A binder for this site on Cas1, a CRISPR-associated endonuclease from Cyanophyceae, had to meet two kinds of chemistry at once. Helices presented aromatic and aliphatic side chains, which invite close packing, while arginines on those helices and the adjoining loops called for polar partners. The problem was to fit a 67-residue minibinder to both. Every structure and binding outcome described here was predicted by computation, and none was measured.

The target sequence was: MSPLPISPTPSYKGTAATRYFLGLGQLIKHPEFTFTKRTRRPPTDPVNSLLSFGYTLLFNNVLSLLRVEGLNPYLGNLHRSDRPEAQLAFDLMEEFRSPIVDTLVLQQINQNVFSLEDFTPPNEAGGVYLIDSARKRFLQAFEKRIMSEIQHPDSNQAVPYRQAIVLQLRRYKQCLQTGAIYEPFRRAT

The starting binder was: MSEIEKKINELIEKGDFESAKKLLILSNDEEIAEKAKEKYKEKKKKNTESSIEFDLFIRFMLGEDDE

A model of the two together, with the target as the first chain:
């Protein structure tokens, strides 16, 4: 189960996002790592650096799966074909980033996979980044995570997270064809 | 200029955006990504599927996705 439930409503913006990330930081058990808020442009601490890298990896997977499934990101809303946007890719990110990335980051930190030496000192802009060896280690963990199996709520079968994303893409495609209401991904309780 | 940055610029110049994206992921460096974005803007003449996906990817990597 994700640390915090994901609403089927809007993205992690504003007060809800602030409370979510504060709660995520409360679950960190490693004494050297603290996290109280999401920062980017640049990420300003090791936890934020891991989150940013993980979100980048997930977004690349989402874009690739859109292409494989024949969904054009420029048709993010078929009722508005004159707007080439990646709205679908962004919506899928909101559904999957907590159960795939946030959970992985928390697990890796609490299992002592990383130390402060795995990150650069802050640069002039305050940015903190993984060093090369640590980045490879996290990438390997991410690849394992996205292929890890969950009990899918619709199929009653264990499927990898990557397949769960494919199933959501196919549901979206079907909703476009039928006019049915799209239901976001929820991990079974 | 690092070797990975030079390689990314070469790949963008050739229009090989999939390879450029892979190297950007490996570097995961905001300064390299900013420079790649500027190189992409200089090169961009016509939107292809791969170039537009690259643009979306790099915008996301730089945190420009909350608009």
């Amino acid at each position: 189960m994700s640390p915090l439930p994901i609403s089927p409503t809007p993205s992690y913006k504003g007060t809800a996002a602030t409370r979510y990330f504060l709660g995520l930081g409360q679950l960190i058990k490693h004494p050297e790592f603290t996290f109280t808020k999401r920062t980017r442009r640049p990420p300003t601490d090791p936890v934020n650096s891991l989150l940013s890298f993980g979100y980048t990896l997930l977004f690349n997977n989402v874009l690739s799966l859109l292409r494989v499934e024949g969904l054009n990101p420029y048709l993010g809303n078929l009722h508005r074909s004159d707007r080439p946007e990646a709205q679908l890719a962004f919506d899928l990110m909101e559904e999957f980033r907590s159960p795939i990335v946030d959970t992985l980051v928390l697990q890796q930190i609490n299992q002592n996979v990383f130390s402060l030496e795995d990150f650069t000192p802050p640069n002039e802009a305050g940015g903190v980044y993984l060093i090369d060896s640590a980045r490879k280690r996290f990438l390997q963990a991410f690849e394992k995570r996205i292929m890890s199996e969950i009990q899918h709520p619709d199929s009653n079968q264990a499927v990898p997270y990557r397949q769960a994303i494919v199933l959501q893409l196919r549901r979206y495609k079907q909703c476009l064809q039928t006019g049915a209401i799209y239901e976001p991904f929820r991990r079974a309780t | 200029m690092s070797e990975i940055e030079k390689k990314i610029n070469e790949l963008i110049e050739k229009g090989d955006f999939e390879s450029a994206k892979k190297l950007l992921i490996l570097s995961n460096d905001e300064e390299i990504a900013e420079k790649a974005k500027e190189k992409y803007k200089e090169k961009k003449k016509k939107n292809t599927e791969s170039s537009i996906e690259f643009d979306l990817f790099i915008r996301f990597m730089l945190g420009e996705d909350d608009e």

The binder approached the site mainly through its second and fourth helices and its C-terminal tail. Each design was made from the best one so far, called the parent, and compared with it. All substitutions were in the binder.

The first design carried Phe60Arg, and predicted binding was greatly improved. In the fourth helix, the phenylalanine had rested against the target's Tyr55, Thr56, Phe59 and Met93. Arginine kept only Thr56 and Phe59 and brought its positive charge near the target's Arg40. Elsewhere, binder Glu64 gained a salt bridge to target Arg41, but the local contacts did not explain so large a gain. This design became the parent.

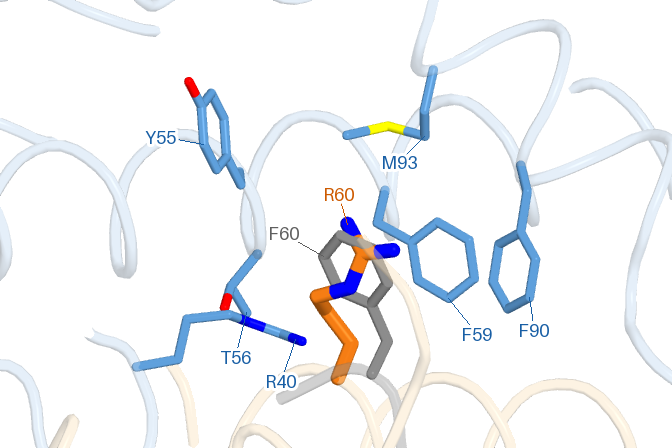
Phe60Arg beside target Arg40, Tyr55, Thr56, Phe59 and Met93, with the old side chain gray, the new one orange and target residues blue. These views use one predicted model apiece and draw its polar contacts as dashes; the description keeps to bonds found in a majority of the models.

Phe57Met, Arg60Phe and Asp65Leu together improved predicted binding. Met57, in the fourth helix, kept contact with the target's Thr56 and Asn60 and added Phe59. The restored Phe60 lay against the target's Tyr55, Thr56, Phe59, Phe90 and Met93. In the tail, Leu65 gave up the aspartate's salt bridge to target Arg40 and packed against Phe59 and Phe90. The three plausibly formed a shared nonpolar surface around the target's Phe59, although none could be credited alone. All were carried forward.

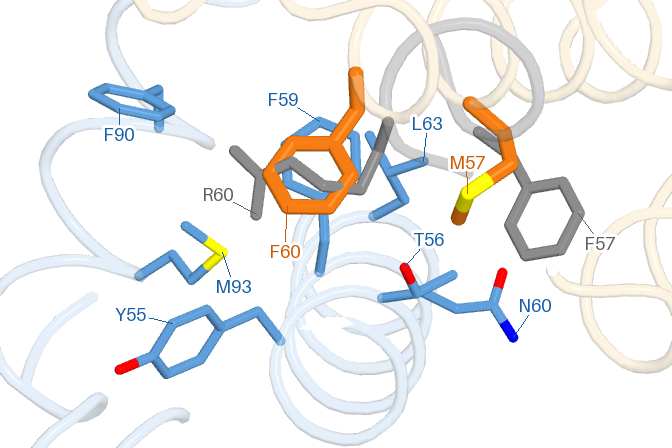
Arg60Phe and Phe57Met among target Tyr55, Thr56, Phe59, Asn60, Phe90 and Met93.

With Asn28Leu, Leu56Thr and Phe60Leu, predicted binding was sharply reduced, and the binder could not be placed reliably. In the parent, the loop residue Asn28 had touched the target's Phe53, Leu56 in the fourth helix had met the target's Phe59, Leu63, Tyr74 and Ala86, and Phe60 had occupied the aromatic patch. Shrinking two packing residues may have weakened the fit, but there were no dependable new contacts to inspect. The parent was retained.

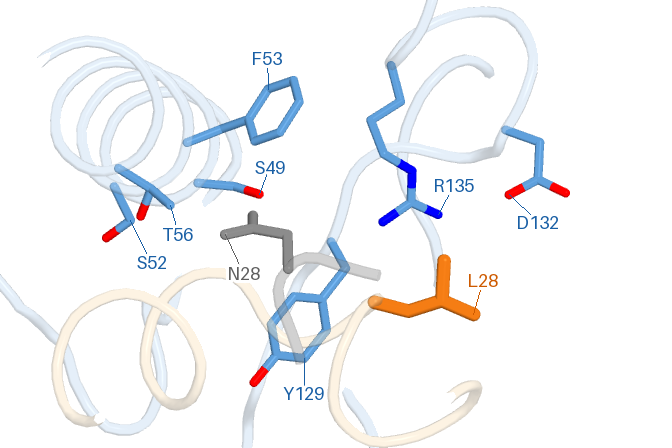
Asn28Leu, laid onto the parent's pose, near target Ser49, Ser52, Phe53, Thr56 and Arg135.

The pair Phe17Tyr and Met57Phe reduced predicted binding and was discarded. Position 17, in the second helix, made no consistent contact with the target as either residue. Phe57 still touched the target's Thr56 and Asn60 but lost Phe59. That made position 57 the likelier cause, although an indirect effect of the tyrosine could not be excluded.

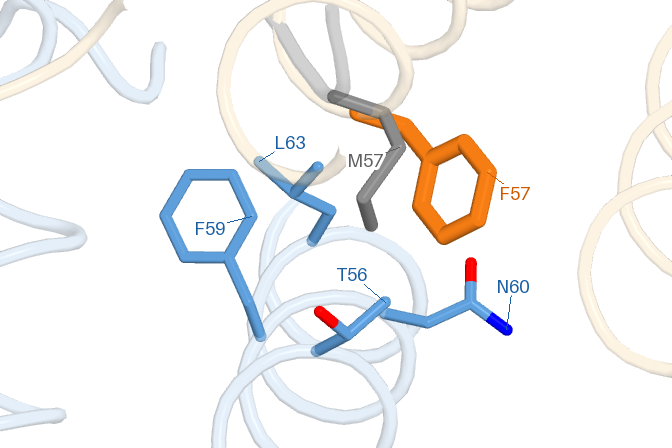
Met57Phe beside target Thr56, Phe59, Asn60 and Leu63.

Predicted binding was also reduced by the single substitution Glu53Lys. From the fourth helix, the glutamate had lain along the target's Leu63 and Arg67 and formed a salt bridge with the arginine. Lysine only grazed this surface, as might be expected when a positive charge faces another. Binder Glu49 took up a salt bridge to Arg67, but this apparently did not compensate, and Glu53 stayed.

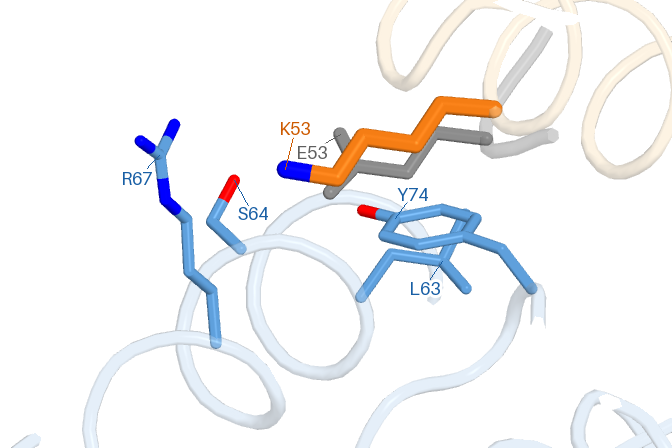
Glu53Lys near target Leu63, Ser64, Arg67 and Tyr74.

Ile52His combined with Leu56Ile gave reduced predicted binding. Both original residues, a turn apart in the fourth helix, had packed against the target's Tyr74, and neither replacement did. His52 instead formed a hydrogen bond to target Glu85, while Ile56 kept the target's Phe59, Leu63 and Ala86. Binder Met57 also lost contact with target Thr56. The new hydrogen bond may have been too little return for the disturbed packing, and neither substitution was kept.

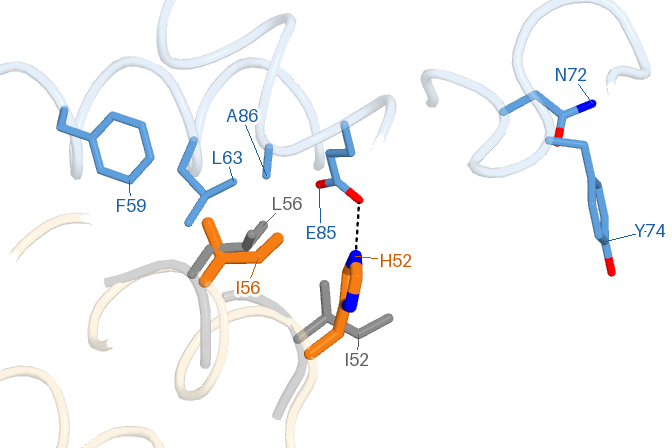
Leu56Ile and Ile52His near target Phe59, Leu63, Tyr74, Glu85 and Ala86.

A design bearing Ser27Gln, Asn28Leu and Glu53Asp showed greatly reduced predicted binding, with no trustworthy placement on the target. Ser27, at the end of the second helix, had only brushed the target's Arg135, and Asn28 had rested on its Phe53. Aspartate preserved the charge at binder position 53 but, being one carbon shorter, may have reached target Arg67 less well. Leu28 had now appeared in two designs without a reliable pose, though never alone. The parent stood.

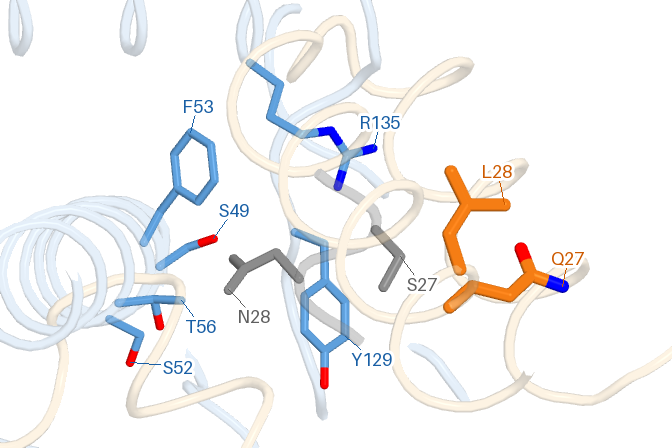
Asn28Leu and Ser27Gln, laid onto the parent's pose, near target Phe53, Thr56, Tyr129 and Arg135.

When Leu26Met and Leu56Ser were introduced, predicted binding was improved. Position 26, in the second helix, kept its backbone hydrogen bond to the target's Arg135, a bond that needs no particular side chain. Ser56 still met the target's Phe59, Leu63 and Ala86, while Tyr74 lost contact with both binder positions 52 and 56. New polar links appeared, namely a hydrogen bond from binder Asn28 to target Thr56 and salt bridges from binder Glu49 and Asp55 to target Arg67 and Arg83, respectively. The small serine may have let the helix settle differently, but its effect was not separated from that of Met26. This design became the parent.

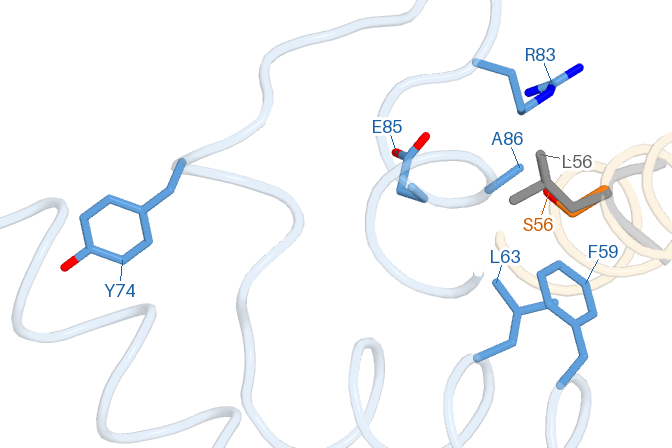
Leu56Ser among target Phe59, Leu63, Tyr74, Arg83 and Ala86.

Asp55Glu left predicted binding essentially unchanged and was not adopted. The longer acid in the fourth helix lost the salt bridge to the target's Arg83 and found no lasting partner. Binder Arg59 also lost its contact with Arg83, removing a close approach of like charges. Either these effects offset each other or the salt bridge had contributed little.

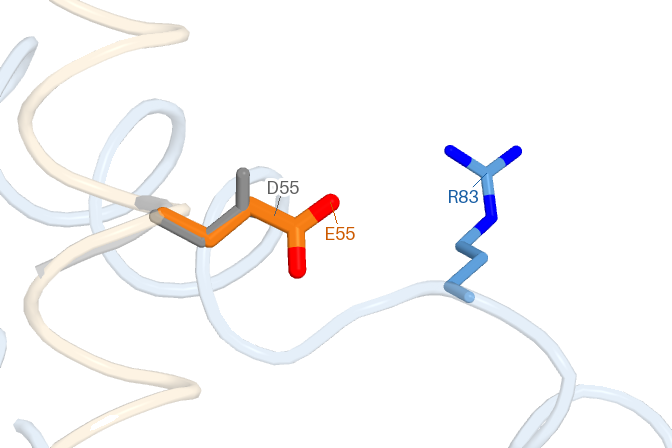
Asp55Glu beside target Arg83.

A large reduction in predicted binding followed Met26Leu, Asn28Asp and Leu65Asp. Leu26 preserved the backbone hydrogen bond to the target's Arg135, and Asp28 exchanged the hydrogen bond to target Thr56 for a salt bridge to Arg135. Leu65 had packed against the target's Phe59, Ala86 and Phe90, with a backbone hydrogen bond to Gln87, whereas aspartate kept only Phe90. Placing a charge on this nonpolar surface was a plausible cost, though it was not isolated. The parent was kept.

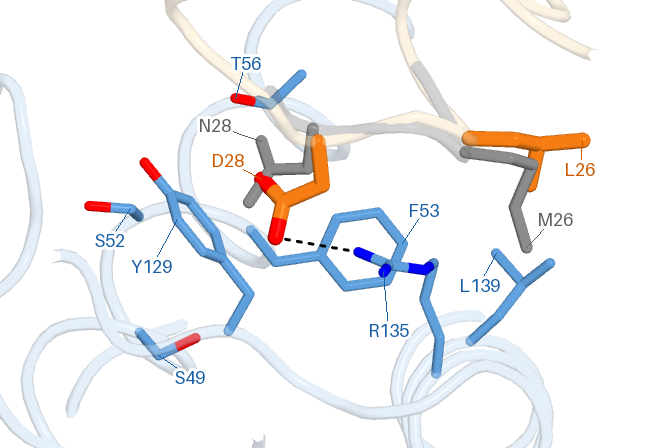
Asn28Asp and Met26Leu near target Phe53, Thr56, Arg135 and Leu139.

Made on its own, Met57Phe greatly reduced predicted binding. The ring touched the same target residues as methionine had, Thr56, Phe59 and Asn60. Binder Asp55 lost its salt bridge to target Arg83, but that loss had been tolerated before, so the contacts did not account for the result. A flexible methionine probably fitted this spot better than a rigid ring, in agreement with the earlier design that restored Phe57. Methionine stayed.

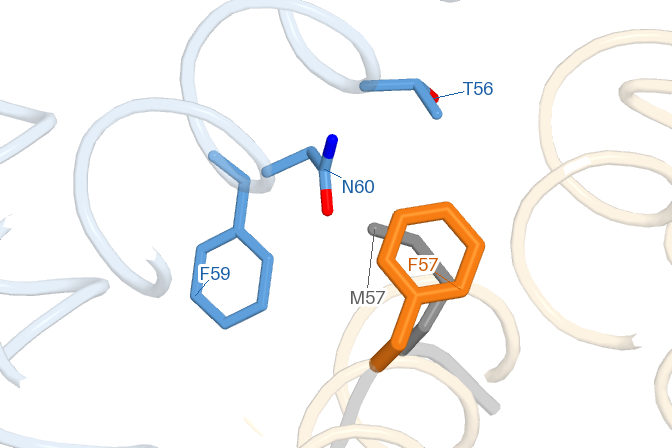
Met57Phe against target Thr56, Phe59 and Asn60.

After Ser27Ala and Glu30Pro, predicted binding was about the same. Alanine, like serine, made only glancing contact with the target's Arg135. Glu30, in the third helix, had packed against the target's Arg41 and formed a hydrogen bond to Tyr129, and proline packed against both. Nonpolar contact thus seemed able to stand in for the hydrogen bond, and the parent remained in place.

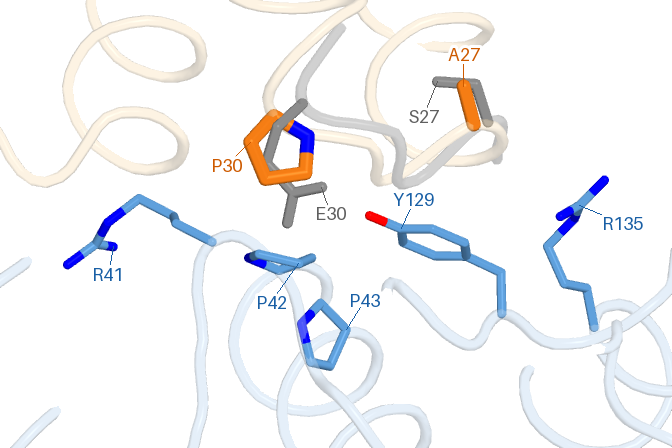
Glu30Pro and Ser27Ala near target Arg41, Pro42, Pro43, Tyr129 and Arg135.

The combination of Ile52Gly, Gly63Ser and Asp66Trp reduced predicted binding markedly. Positions 52 and 63 had little contact with the target before or after. At the tail, however, Asp66 had formed salt bridges to the target's Arg40 and Arg41 and a backbone hydrogen bond to Lys13. Tryptophan replaced these with packing on Arg40 and Phe90. Losing an acid beside this basic loop was a likely cost, and glycine may also have loosened the fourth helix. None of the three was retained.

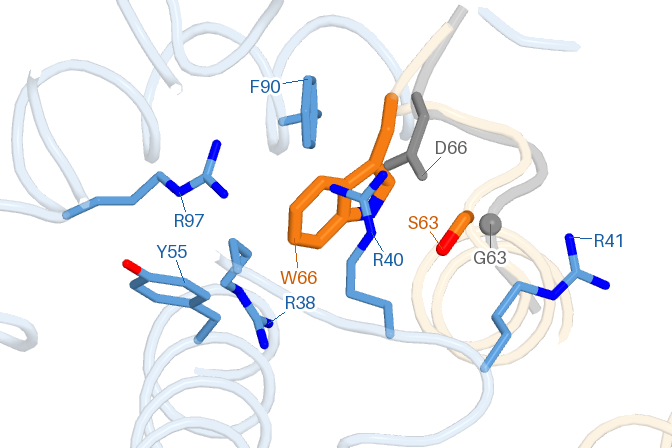
Asp66Trp and Gly63Ser near target Arg38, Arg40, Arg41 and Phe90.

Ile25Leu, Asn28Thr and Arg59Val brought a steep reduction in predicted binding and left the binding geometry uncertain. In the parent, Ile25 of the second helix had packed against the target's Thr56 and Asn60, Asn28 had bonded to that same threonine, and Arg59 of the fourth helix had formed a salt bridge to target Asp82. With separate parts of the interface altered at once, no single cause could be assigned. The design was set aside.

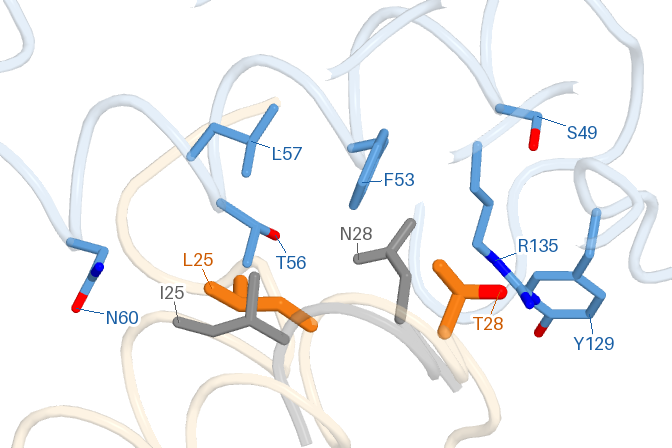
Ile25Leu and Asn28Thr, laid onto the parent's pose, near target Phe53, Thr56, Leu57 and Asn60.

Predicted binding was strongly reduced by Phe60Ile alone, so phenylalanine stayed. Isoleucine touched the target's Phe59 and Phe90 but no longer reached Tyr55, Thr56 or Met93, and binder Asn28 and Leu65 lost their hydrogen bonds to the target. Since arginine had served well here in an earlier parent, the position seemed to need reach, and perhaps a flat end group, more than hydrophobicity alone.

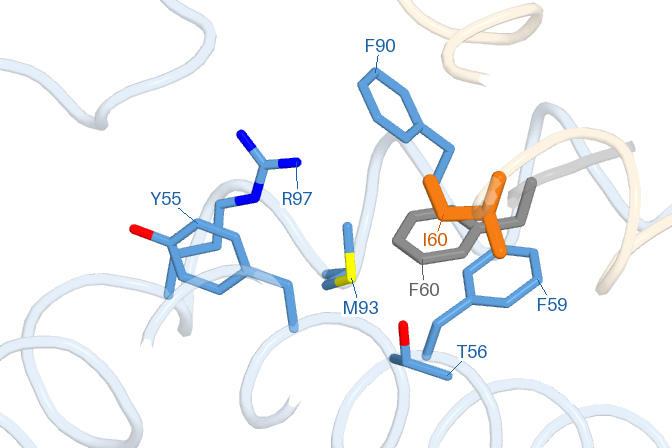
Phe60Ile among target Tyr55, Thr56, Phe59, Phe90 and Met93.

Ser27Ala with Asn28Asp made no appreciable difference to predicted binding and did not replace the parent. Ala27 remained at the margin of the interface. Asp28 lost the hydrogen bond to the target's Thr56 but packed against its Phe53 and Arg135. The salt bridges from binder Glu49, Asp55 and Arg59 also disappeared, suggesting that they were dispensable. This tolerance of Asp28 pointed toward Leu65Asp or Met26Leu as the source of the earlier loss.

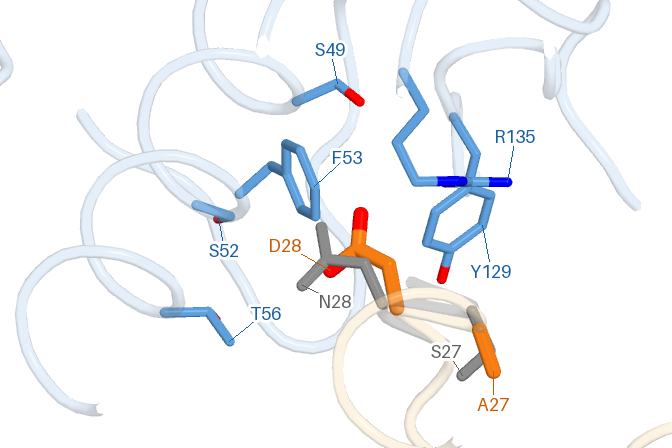
Asn28Asp and Ser27Ala near target Phe53, Thr56, Tyr129 and Arg135.

The best design overall was the one that introduced Leu26Met and Leu56Ser while inheriting Phe57Met and Asp65Leu. Its interface was modelled with confidence, and its predicted binding was greatly improved over that of the starting binder.

Its sequence was: MSEIEKKINELIEKGDFESAKKLLIMSNDEEIAEKAKEKYKEKKKKNTESSIEFDSMIRFMLGELDE

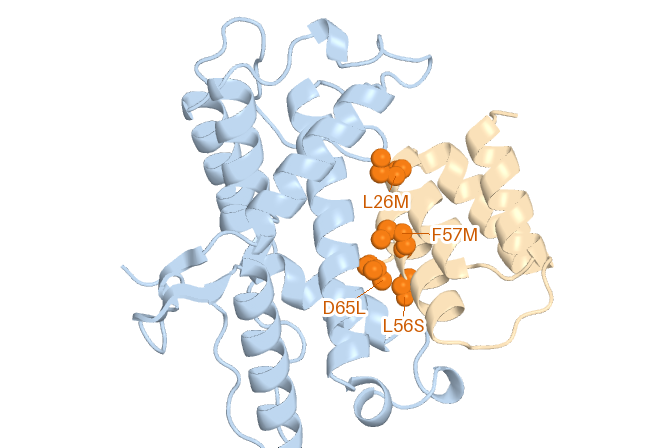
The final complex, with the target pale blue, the binder pale orange and side chains that differ from the start shown as orange spheres.

The predictions favored a closely fitted nonpolar center around the target's Phe59 and Phe90. On the binder, this meant a flexible methionine at 57, a far-reaching side chain at 60 (phenylalanine in the best design) and probably leucine at 65. Around that center, they favored glutamate at 53 facing target Arg67 and, less certainly, aspartate at 66 facing Arg40 and Arg41. Serine at 56 and methionine at 26 were supported only as a pair. Binder Ile25 and a small polar residue at 28, asparagine or aspartate, covered the target's Phe53 and Thr56, while positions 27, 30 and 55 tolerated the modest changes in the designs with unchanged predicted binding. The substitutions most clearly to be avoided in these models were phenylalanine at 57, isoleucine at 60 and lysine at 53, with leucine or threonine at 28 suspect but never tested alone.